Designing a minibinder against a Thermoprotei UPF0113 protein

Our target is a UPF0113 domain-containing protein from the Thermoprotei, a group of archaea. The sequence we use may represent just one domain of it.

Target sequence: MDSIVFAPIPSKVRDEVFATLAQMFGYRNVKLFFKNKKLLITKGGPRQEVFAVTNEQFNFIFNKVKTELGREPYCAGVFVGIYGKKFKPSLDICEKLFKMAKRNAIMINEQAAILFSYGRDVMLKSITKVYEPLHEIVVVIDPQENVVGLCKLITRNFNKTLCNECIVCENIIDKGWYLRKGH

We begin from this 71-residue helical minibinder: SKIEEVKKEMERLFAEGASNKTLLKLAKEAADEALKAKDPEDEEIFIDILDEVMDEMARNGGNKYTRRRRQ

The two are predicted to dock like this:
Amino acid sequence: MDSIVFAPIPSKVRDEVFATLAQMFGYRNVKLFFKNKKLLITKGGPRQEVFAVTNEQFNFIFNKVKTELGREPYCAGVFVGIYGKKFKPSLDICEKLFKMAKRNAIMINEQAAILFSYGRDVMLKSITKVYEPLHEIVVVIDPQENVVGLCKLITRNFNKTLCNECIVCENIIDKGWYLRKGH
Amino acid sequence: SKIEEVKKEMERLFAEGASNKTLLKLAKEAADEALKAKDPEDEEIFIDILDEVMDEMARNGGNKYTRRRRQ
Repeated sequence: MDSIVFAPIPSKVRDEVFATLAQMFGYRNVKLFFKNKKLLITKGGPRQEVFAVTNEQFNFIFNKVKTELGREPYCAGVFVGIYGKKFKPSLDICEKLFKMAKRNAIMINEQAAILFSYGRDVMLKSITKVYEPLHEIVVVIDPQENVVGLCKLITRNFNKTLCNECIVCENIIDKGWYLRKGH
Repeated sequence: SKIEEVKKEMERLFAEGASNKTLLKLAKEAADEALKAKDPEDEEIFIDILDEVMDEMARNGGNKYTRRRRQ
């Protein structure tokens, strides 16, 4: 064994992945997104990473890679997230699913998006648009609808009579400064 | 029909403000019915019901424990 190996995802792990994503984006949208896709999981590395590939990529990886000993498949599919004690979705899958679902998100202004990427929470005054309904874990997007992270909702009442500098959503995952270059 | 029964139960539970524990039971029923459905149209209806119930649970969850400082 030379390094990390891709395997088909066990059905129990797959179901957890789908349920987590469906709570955020809806079961209908998750079903549509993963239509004609297979999930892979990595083995042998420091963490179990989940990827979605087309049926064609799946067949190429497992039919060709298994005949070439000691070679890892190069996965060009969609990074879905990391599986540990719980499944944690990637920001990439959240962006793809958000653009399909247009729900469970808050848009914040450009300056707030930069600060969020440095670990700051979301203030009420920073919110420019809400994509209802909101769940416990909310997608945070910038003005171009790019996902900058995830936050945990503190209140669903975004009445502007609240304190403008009140924190309404706590940062739980963000792109971070090392992922954002040249600003 | 089973669709009508489940929809009527959903509407009743929403109107009375049912707990998330009770709503989760209905969500599981809708998921089971979607898996059993032989007609793709019926499957899609149960999936839509499941999504509606999960959304109602989300609306309820935000009111349970706020992170407010007490004076």

Nothing here is measured in an experiment: all structures and all effects on binding are computational predictions.

The site is rich in positive charge. At one end, a target helix presents Y27, R28 and K31, just after G26. At the other lie the loop residues R103, P133, H135 and R156. The binder lays its third helix across this surface, with acidic side chains facing the basic ones and I47 and L50 resting against the target's Y27. A script chooses the mutations, which are always in the binder, and each variant is built on the running best and compared with it.

Variant 1. We start with E43D+D48L. The binder's E43 forms a salt bridge with the target's K31, and D48 forms one with the target's R28. The variant ranks far lower, and the model cannot place it reliably. Aspartate keeps the charge but has less reach, while leucine cannot pair with arginine at all. Weaker charge pairing is a likely cause, though we cannot divide the blame.

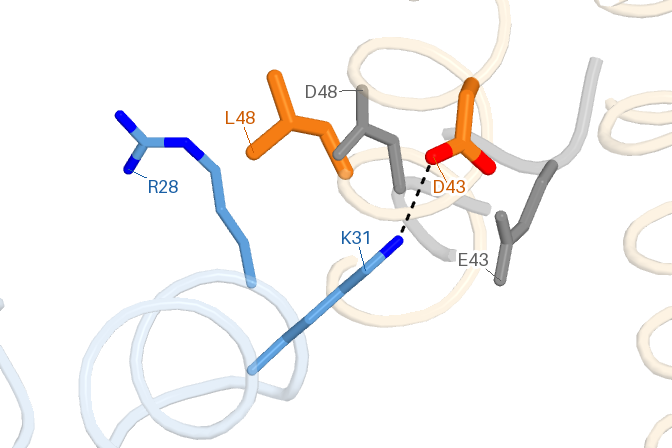
E43D+D48L beside the target's R28 and K31, with old side chains in gray, new ones in orange and target residues in blue. Dashes in these pictures mark polar contacts in a single prediction; some don't hold up in repeat predictions, and the text doesn't count them.

Variant 2. Next comes E43A+L50H+M54F. E43 pairs with the target's K31, L50 leans on its Y27, and M54 only grazes Y27 and H135. These mutations are predicted to impair binding severely, and no dependable binding mode emerges. Alanine removes a charge, histidine puts a polar ring at a hydrophobic contact, and phenylalanine adds rigid bulk. Any of these could contribute.

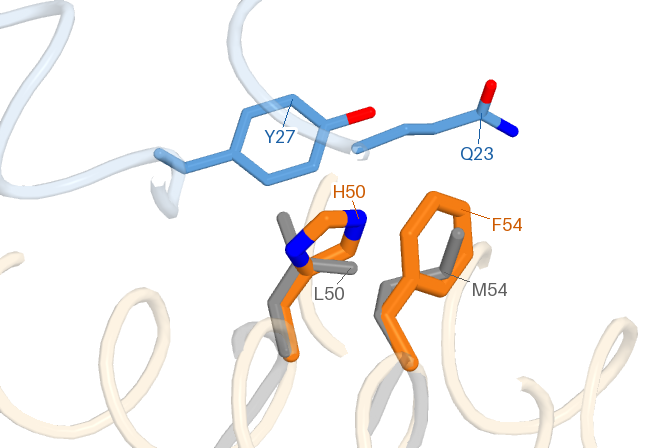
L50H and M54F with the target's Q23 and Y27, the variant superimposed on the earlier design's pose.

Variant 3. In E44N+A58R, the original glutamate bridges the target's R28 and K31. The alanine sits against the target's H135, and its backbone hydrogen-bonds to R156. We get a design that is expected to be a weaker binder, with an uncertain placement. Both mutations make the binder more positive, which probably suits this basic surface poorly.

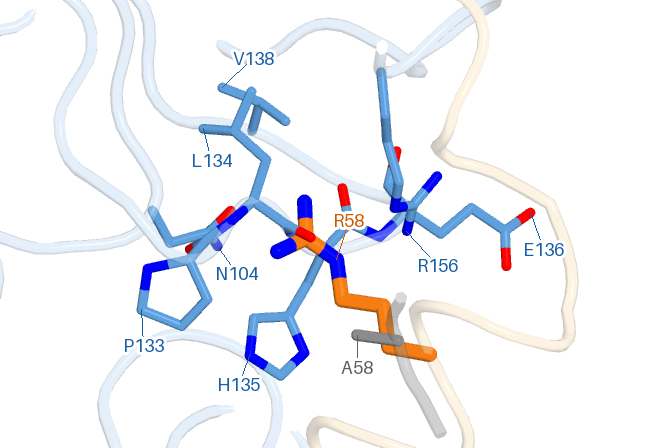
A58R near the target's H135, E136 and R156, the variant overlaid on the earlier design's pose.

Variant 4. E44L+A58E+R59Q revisits those positions, E44 at the target's R28 and K31 and A58 at its H135 and R156. It also replaces R59, which just brushes the target's P133 and R156. The result ranks much lower and has no well-defined pose. Leucine gives up the salt bridges, and an acid added elsewhere evidently does not compensate. Glutamate may also be too large for the space that alanine occupies.

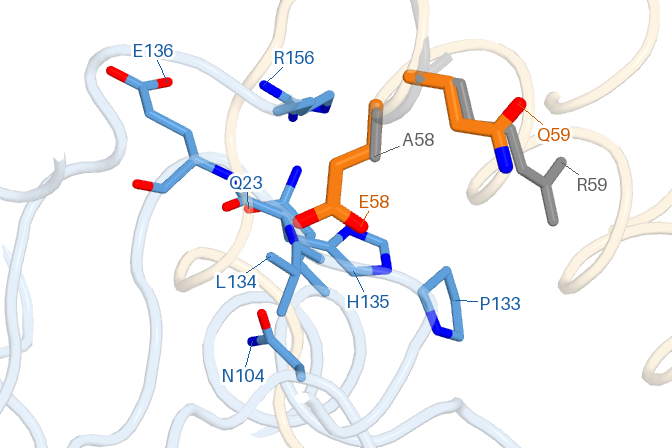
A58E+R59Q near the target's P133, H135 and R156, the variant overlaid on the earlier design's pose.

Variant 5. Now consider A58W+R67N. A58 lies against the target's H135 and R156, while R67, in the binder's fourth helix, has no lasting contact. The ranking is essentially unchanged, so we keep the starting design. The binder, however, docks differently: W58 rests on the target's A76 and G77 and hydrogen-bonds to the G77 backbone, while N67 stays free. A similar rank therefore does not show that tryptophan fits the original site.

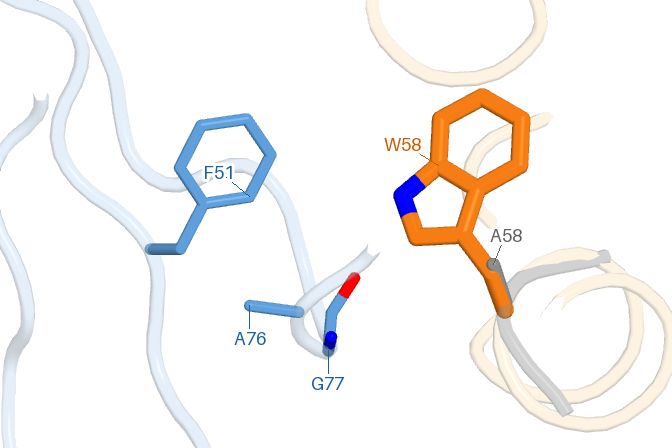
A58W with the target's F51, A76 and G77, the old binder superimposed on the new pose.

Variant 6. Here we have P40E+E44D. P40, in the third helix, makes no consistent contact, and E44 pairs with the target's R28 and K31. This variant is expected to be a much stronger binder, and it becomes the running best. The pose shifts, and E40 forms a salt bridge with K31. D44 keeps the pairing with R28 and K31 and also packs against R28. Unlike asparagine and leucine, aspartate preserves the charge at 44. A more complete acidic cluster plausibly explains the gain, but neither mutation is tested alone.

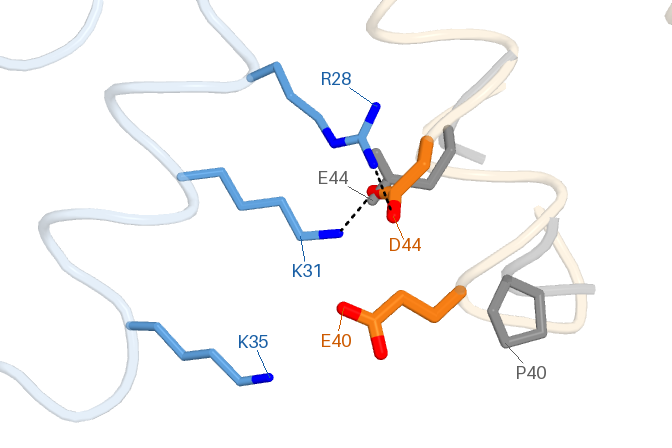
P40E+E44D with the target's R28, K31 and K35.

Variant 7. T66V+R69A+R70L changes the fourth helix, where none of the original side chains at these positions holds a steady contact. The variant ranks higher, and we carry all three mutations forward. With another shift in pose, V66 packs against the target's Q23 and H135, and L70 against its A19, A22 and Q23. A69 remains free. The binder's unchanged N63 and R67 now reach the target's E136, by packing and a salt bridge respectively. Hydrophobic side chains seem to let this helix settle onto the target, and losing arginines may also reduce repulsion.

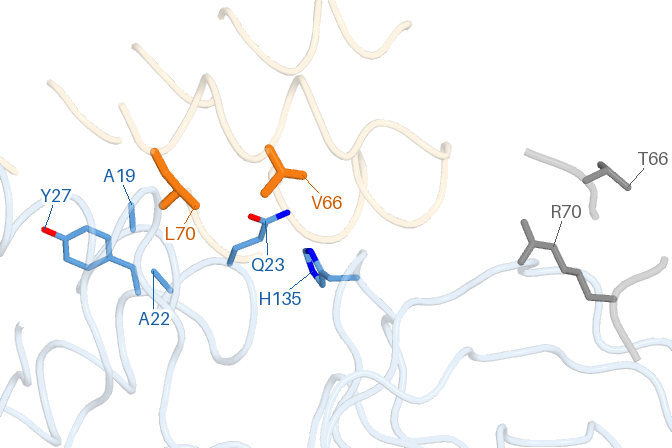
T66V and R70L with the target's A19, A22, Q23, Y27 and H135, the old binder superimposed on the new pose.

Variant 8. We turn to E40H+A58Q. In the running best, E40 pairs with the target's K35 as well as K31, and A58 still meets its H135 and R156. The pair is predicted to impair binding greatly, leaving the placement unreliable. Histidine offers the lysines no negative charge, and glutamine may crowd the original pose at 58.

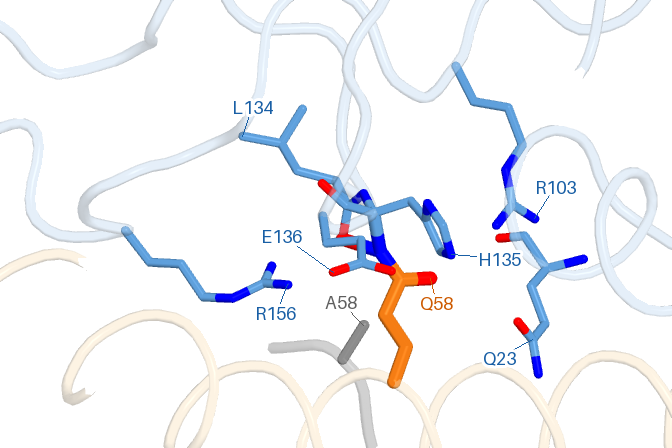
A58Q among the target's R103, H135, E136 and R156.

Variant 9. E40D+G61E alters the acid that pairs with the target's K31 and K35, along with a loop glycine that lightly touches its R156. This one ranks far lower. The binder adopts another pose, where D40 has no stable partner and E61 lies against the target's G77 and V78, its backbone hydrogen-bonded to K96. Aspartate may be too short at 40, or the loop may need the flexibility of glycine.

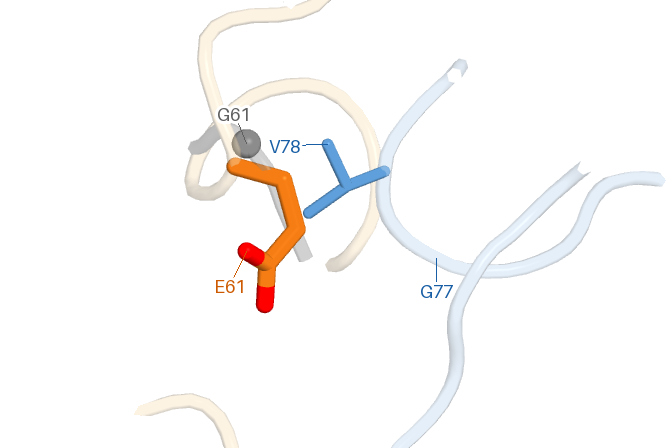
G61E with the target's G77 and V78, the old binder superimposed on the new pose.

Variant 10. The mutations are N63E+V66I. N63 rests on the target's E136, and V66 on its Q23 and H135. We obtain what is expected to be a much weaker binder. E63 gains a salt bridge with the target's R156 and a hydrogen bond to the E136 backbone, but it also packs against E136, bringing like charges together. I66 keeps Q23 and loses H135. Repulsion and poorer packing probably outweigh the gains, so a new salt bridge has to be judged along with its neighbors.

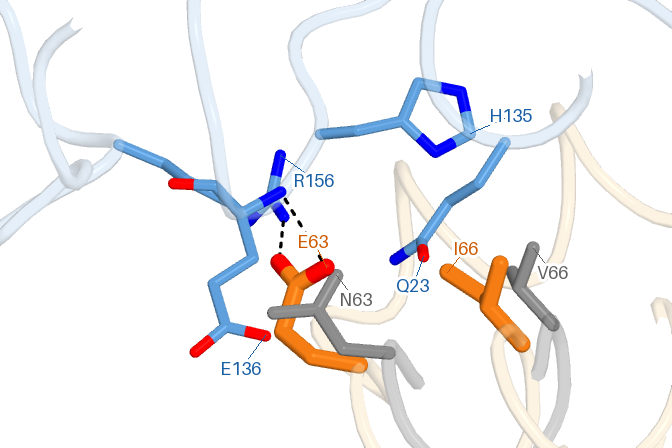
N63E+V66I with the target's Q23, H135, E136 and R156.

Variant 11. E40V+D55A acts at both ends of the third helix. E40 pairs with the target's K31 and K35, while D55 bridges to its R103, packs against P133 and hydrogen-bonds to H135. The ranking falls sharply. The binder docks in a different way, with V40 making no steady contact and A55 only skimming the target's C75. Neither side chain can form a salt bridge, so the helix has probably lost anchors at both ends.

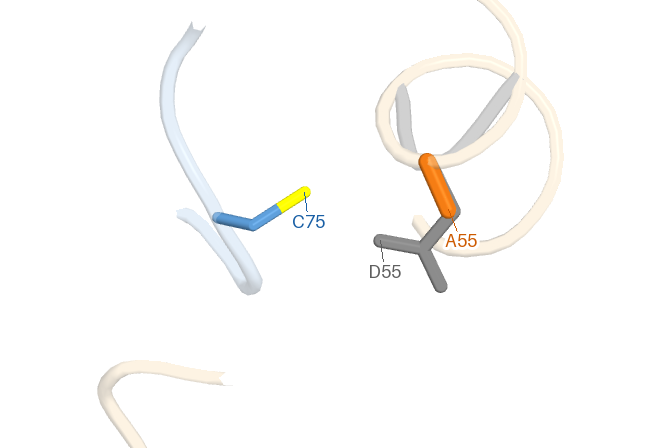
D55A with the target's C75, the old binder superimposed on the new pose.

Variant 12. In E43A+I47Q, E43 is a partner of the target's K31, and I47 nestles against its Y27, R28 and K31. The variant is predicted to impair binding substantially, and its position is unresolved. Isoleucine suits the tyrosine ring and the hydrocarbon stems of arginine and lysine. Polar glutamine likely covers them less well, although the lost charge at 43 could also account for the result.

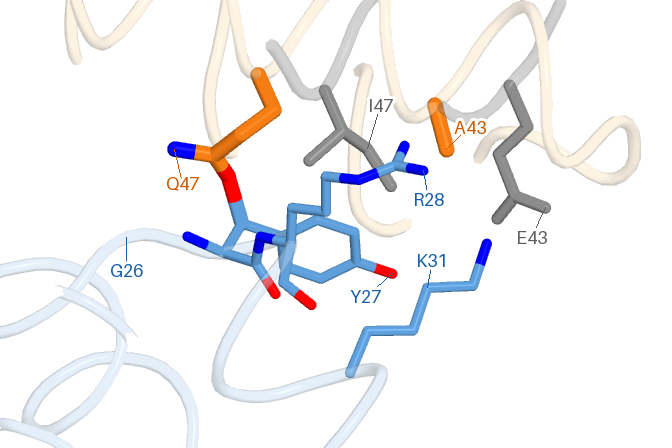
E43A+I47Q with the target's G26, Y27, R28 and K31.

Variant 13. Next is D48E+D55P+A58E. On the target, D48 engages R28, D55 engages R103, P133 and H135, and A58 meets H135 and R156. This combination ranks far lower, with no trustworthy pose. Proline is a natural suspect, because it removes the acid and tends to break a helix. That leaves us unable to judge the milder D48E.

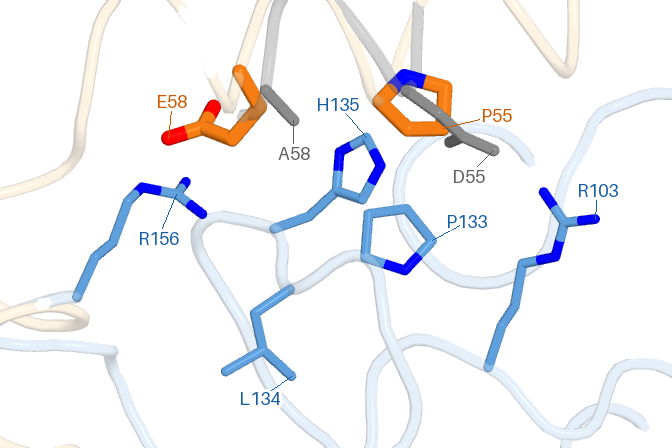
D55P and A58E with the target's R103, P133, L134, H135 and R156, the variant overlaid on the earlier design's pose.

Variant 14. E43I+V66L+L70N touches both contact helices. E43 pairs with the target's K31, V66 lies on its Q23 and H135, and L70 covers its A19, A22 and Q23. The design is expected to be a far weaker binder, and the model settles on no clear arrangement. Isoleucine drops a charge, and asparagine is a poor match for a patch of alanines. Leucine, like isoleucine earlier, may be too large at 66.

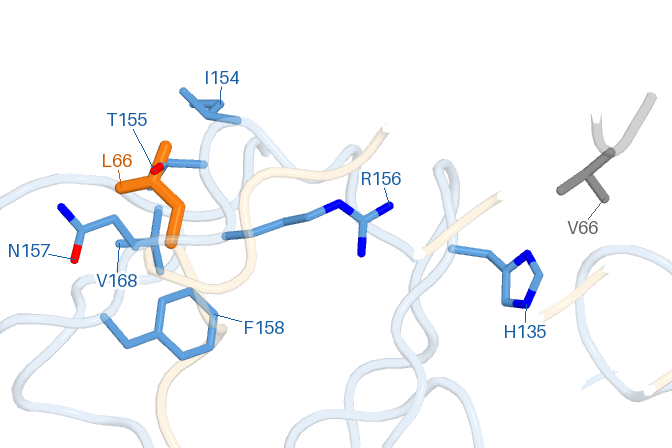
V66L near the target's H135, R156 and F158, the variant overlaid on the earlier design's pose.

Variant 15. With I47M+D51E we reach the middle of the third helix. I47 packs against the target's Y27, R28 and K31. D51 lies on its G26 and Y27 and hydrogen-bonds to the backbone of Y27 and R28. Conservative as they look, these mutations are predicted to impair binding heavily, and no convincing pose appears. Backbone hydrogen bonds demand precise geometry, which the longer glutamate may spoil. Flexible methionine may also pack less snugly than isoleucine.

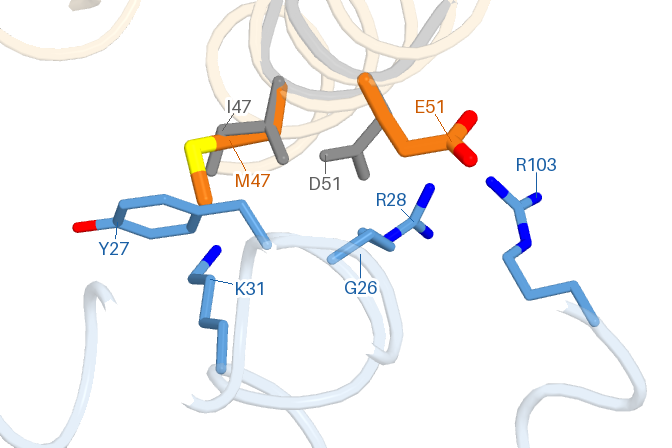
I47M+D51E with the target's G26, Y27, R28, K31 and R103, the variant overlaid on the earlier design's pose.

Variant 16. E40Q+R59N replaces the glutamate paired with the target's K31 and K35, and the arginine at the fringe of its P133 and R156. The variant ranks much lower and cannot be placed with confidence. Glutamine has nearly the shape of glutamate without the charge, which suggests that charge matters at 40. Asparagine, a poor helix former, may add a cost at 59.

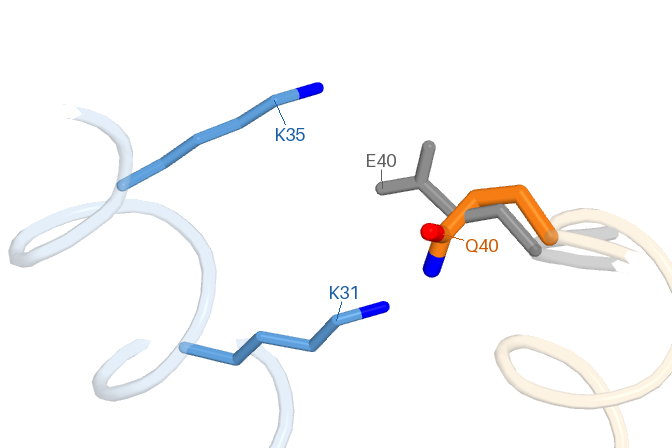
E40Q with the target's K31 and K35, the variant overlaid on the earlier design's pose.

The best design overall is variant 7, which carries P40E+E44D+T66V+R69A+R70L. It ranks far higher than the starting design, and its interface is predicted with confidence.

Final sequence: SKIEEVKKEMERLFAEGASNKTLLKLAKEAADEALKAKDEEDEDIFIDILDEVMDEMARNGGNKYVRRALQ

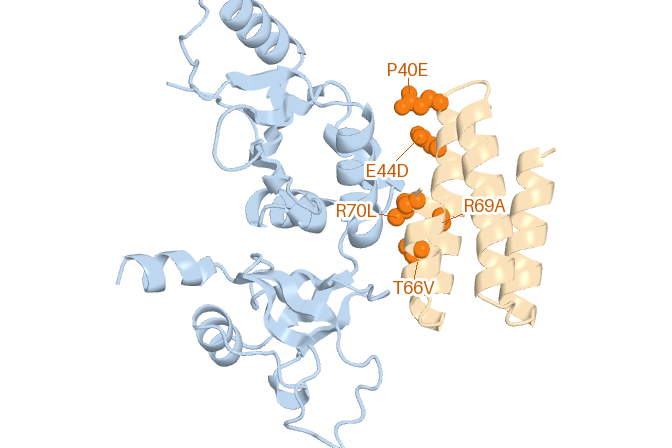
The final complex, with the target in pale blue, the binder in pale orange and side chains that differ from the start as orange spheres.

So what does this target want? Since the mutations always come in groups, our view of any single position is an inference. The predictions favor an acidic third helix, with E40, E43, D44 and D48 facing the target's R28, K31 and K35. They favor hydrophobic I47 against the target's Y27, short D51 at the backbone of Y27 and R28, D55 at R103 and H135, and small A58 beside H135. On the fourth helix, they favor compact V66 and hydrophobic L70 over the target's A19, A22, Q23 and H135, with neutral N63 and positive R67 next to its E136.

The predictions argue against neutralizing those acids, putting an acid beside the target's E136, placing proline in the middle of the contact helix, or making the hydrophobic contacts polar. They also urge caution with larger side chains at the binder's positions 51, 58 and 66. Charge alone does not appear to be enough: the favored side chains also have the length and shape to meet their partners.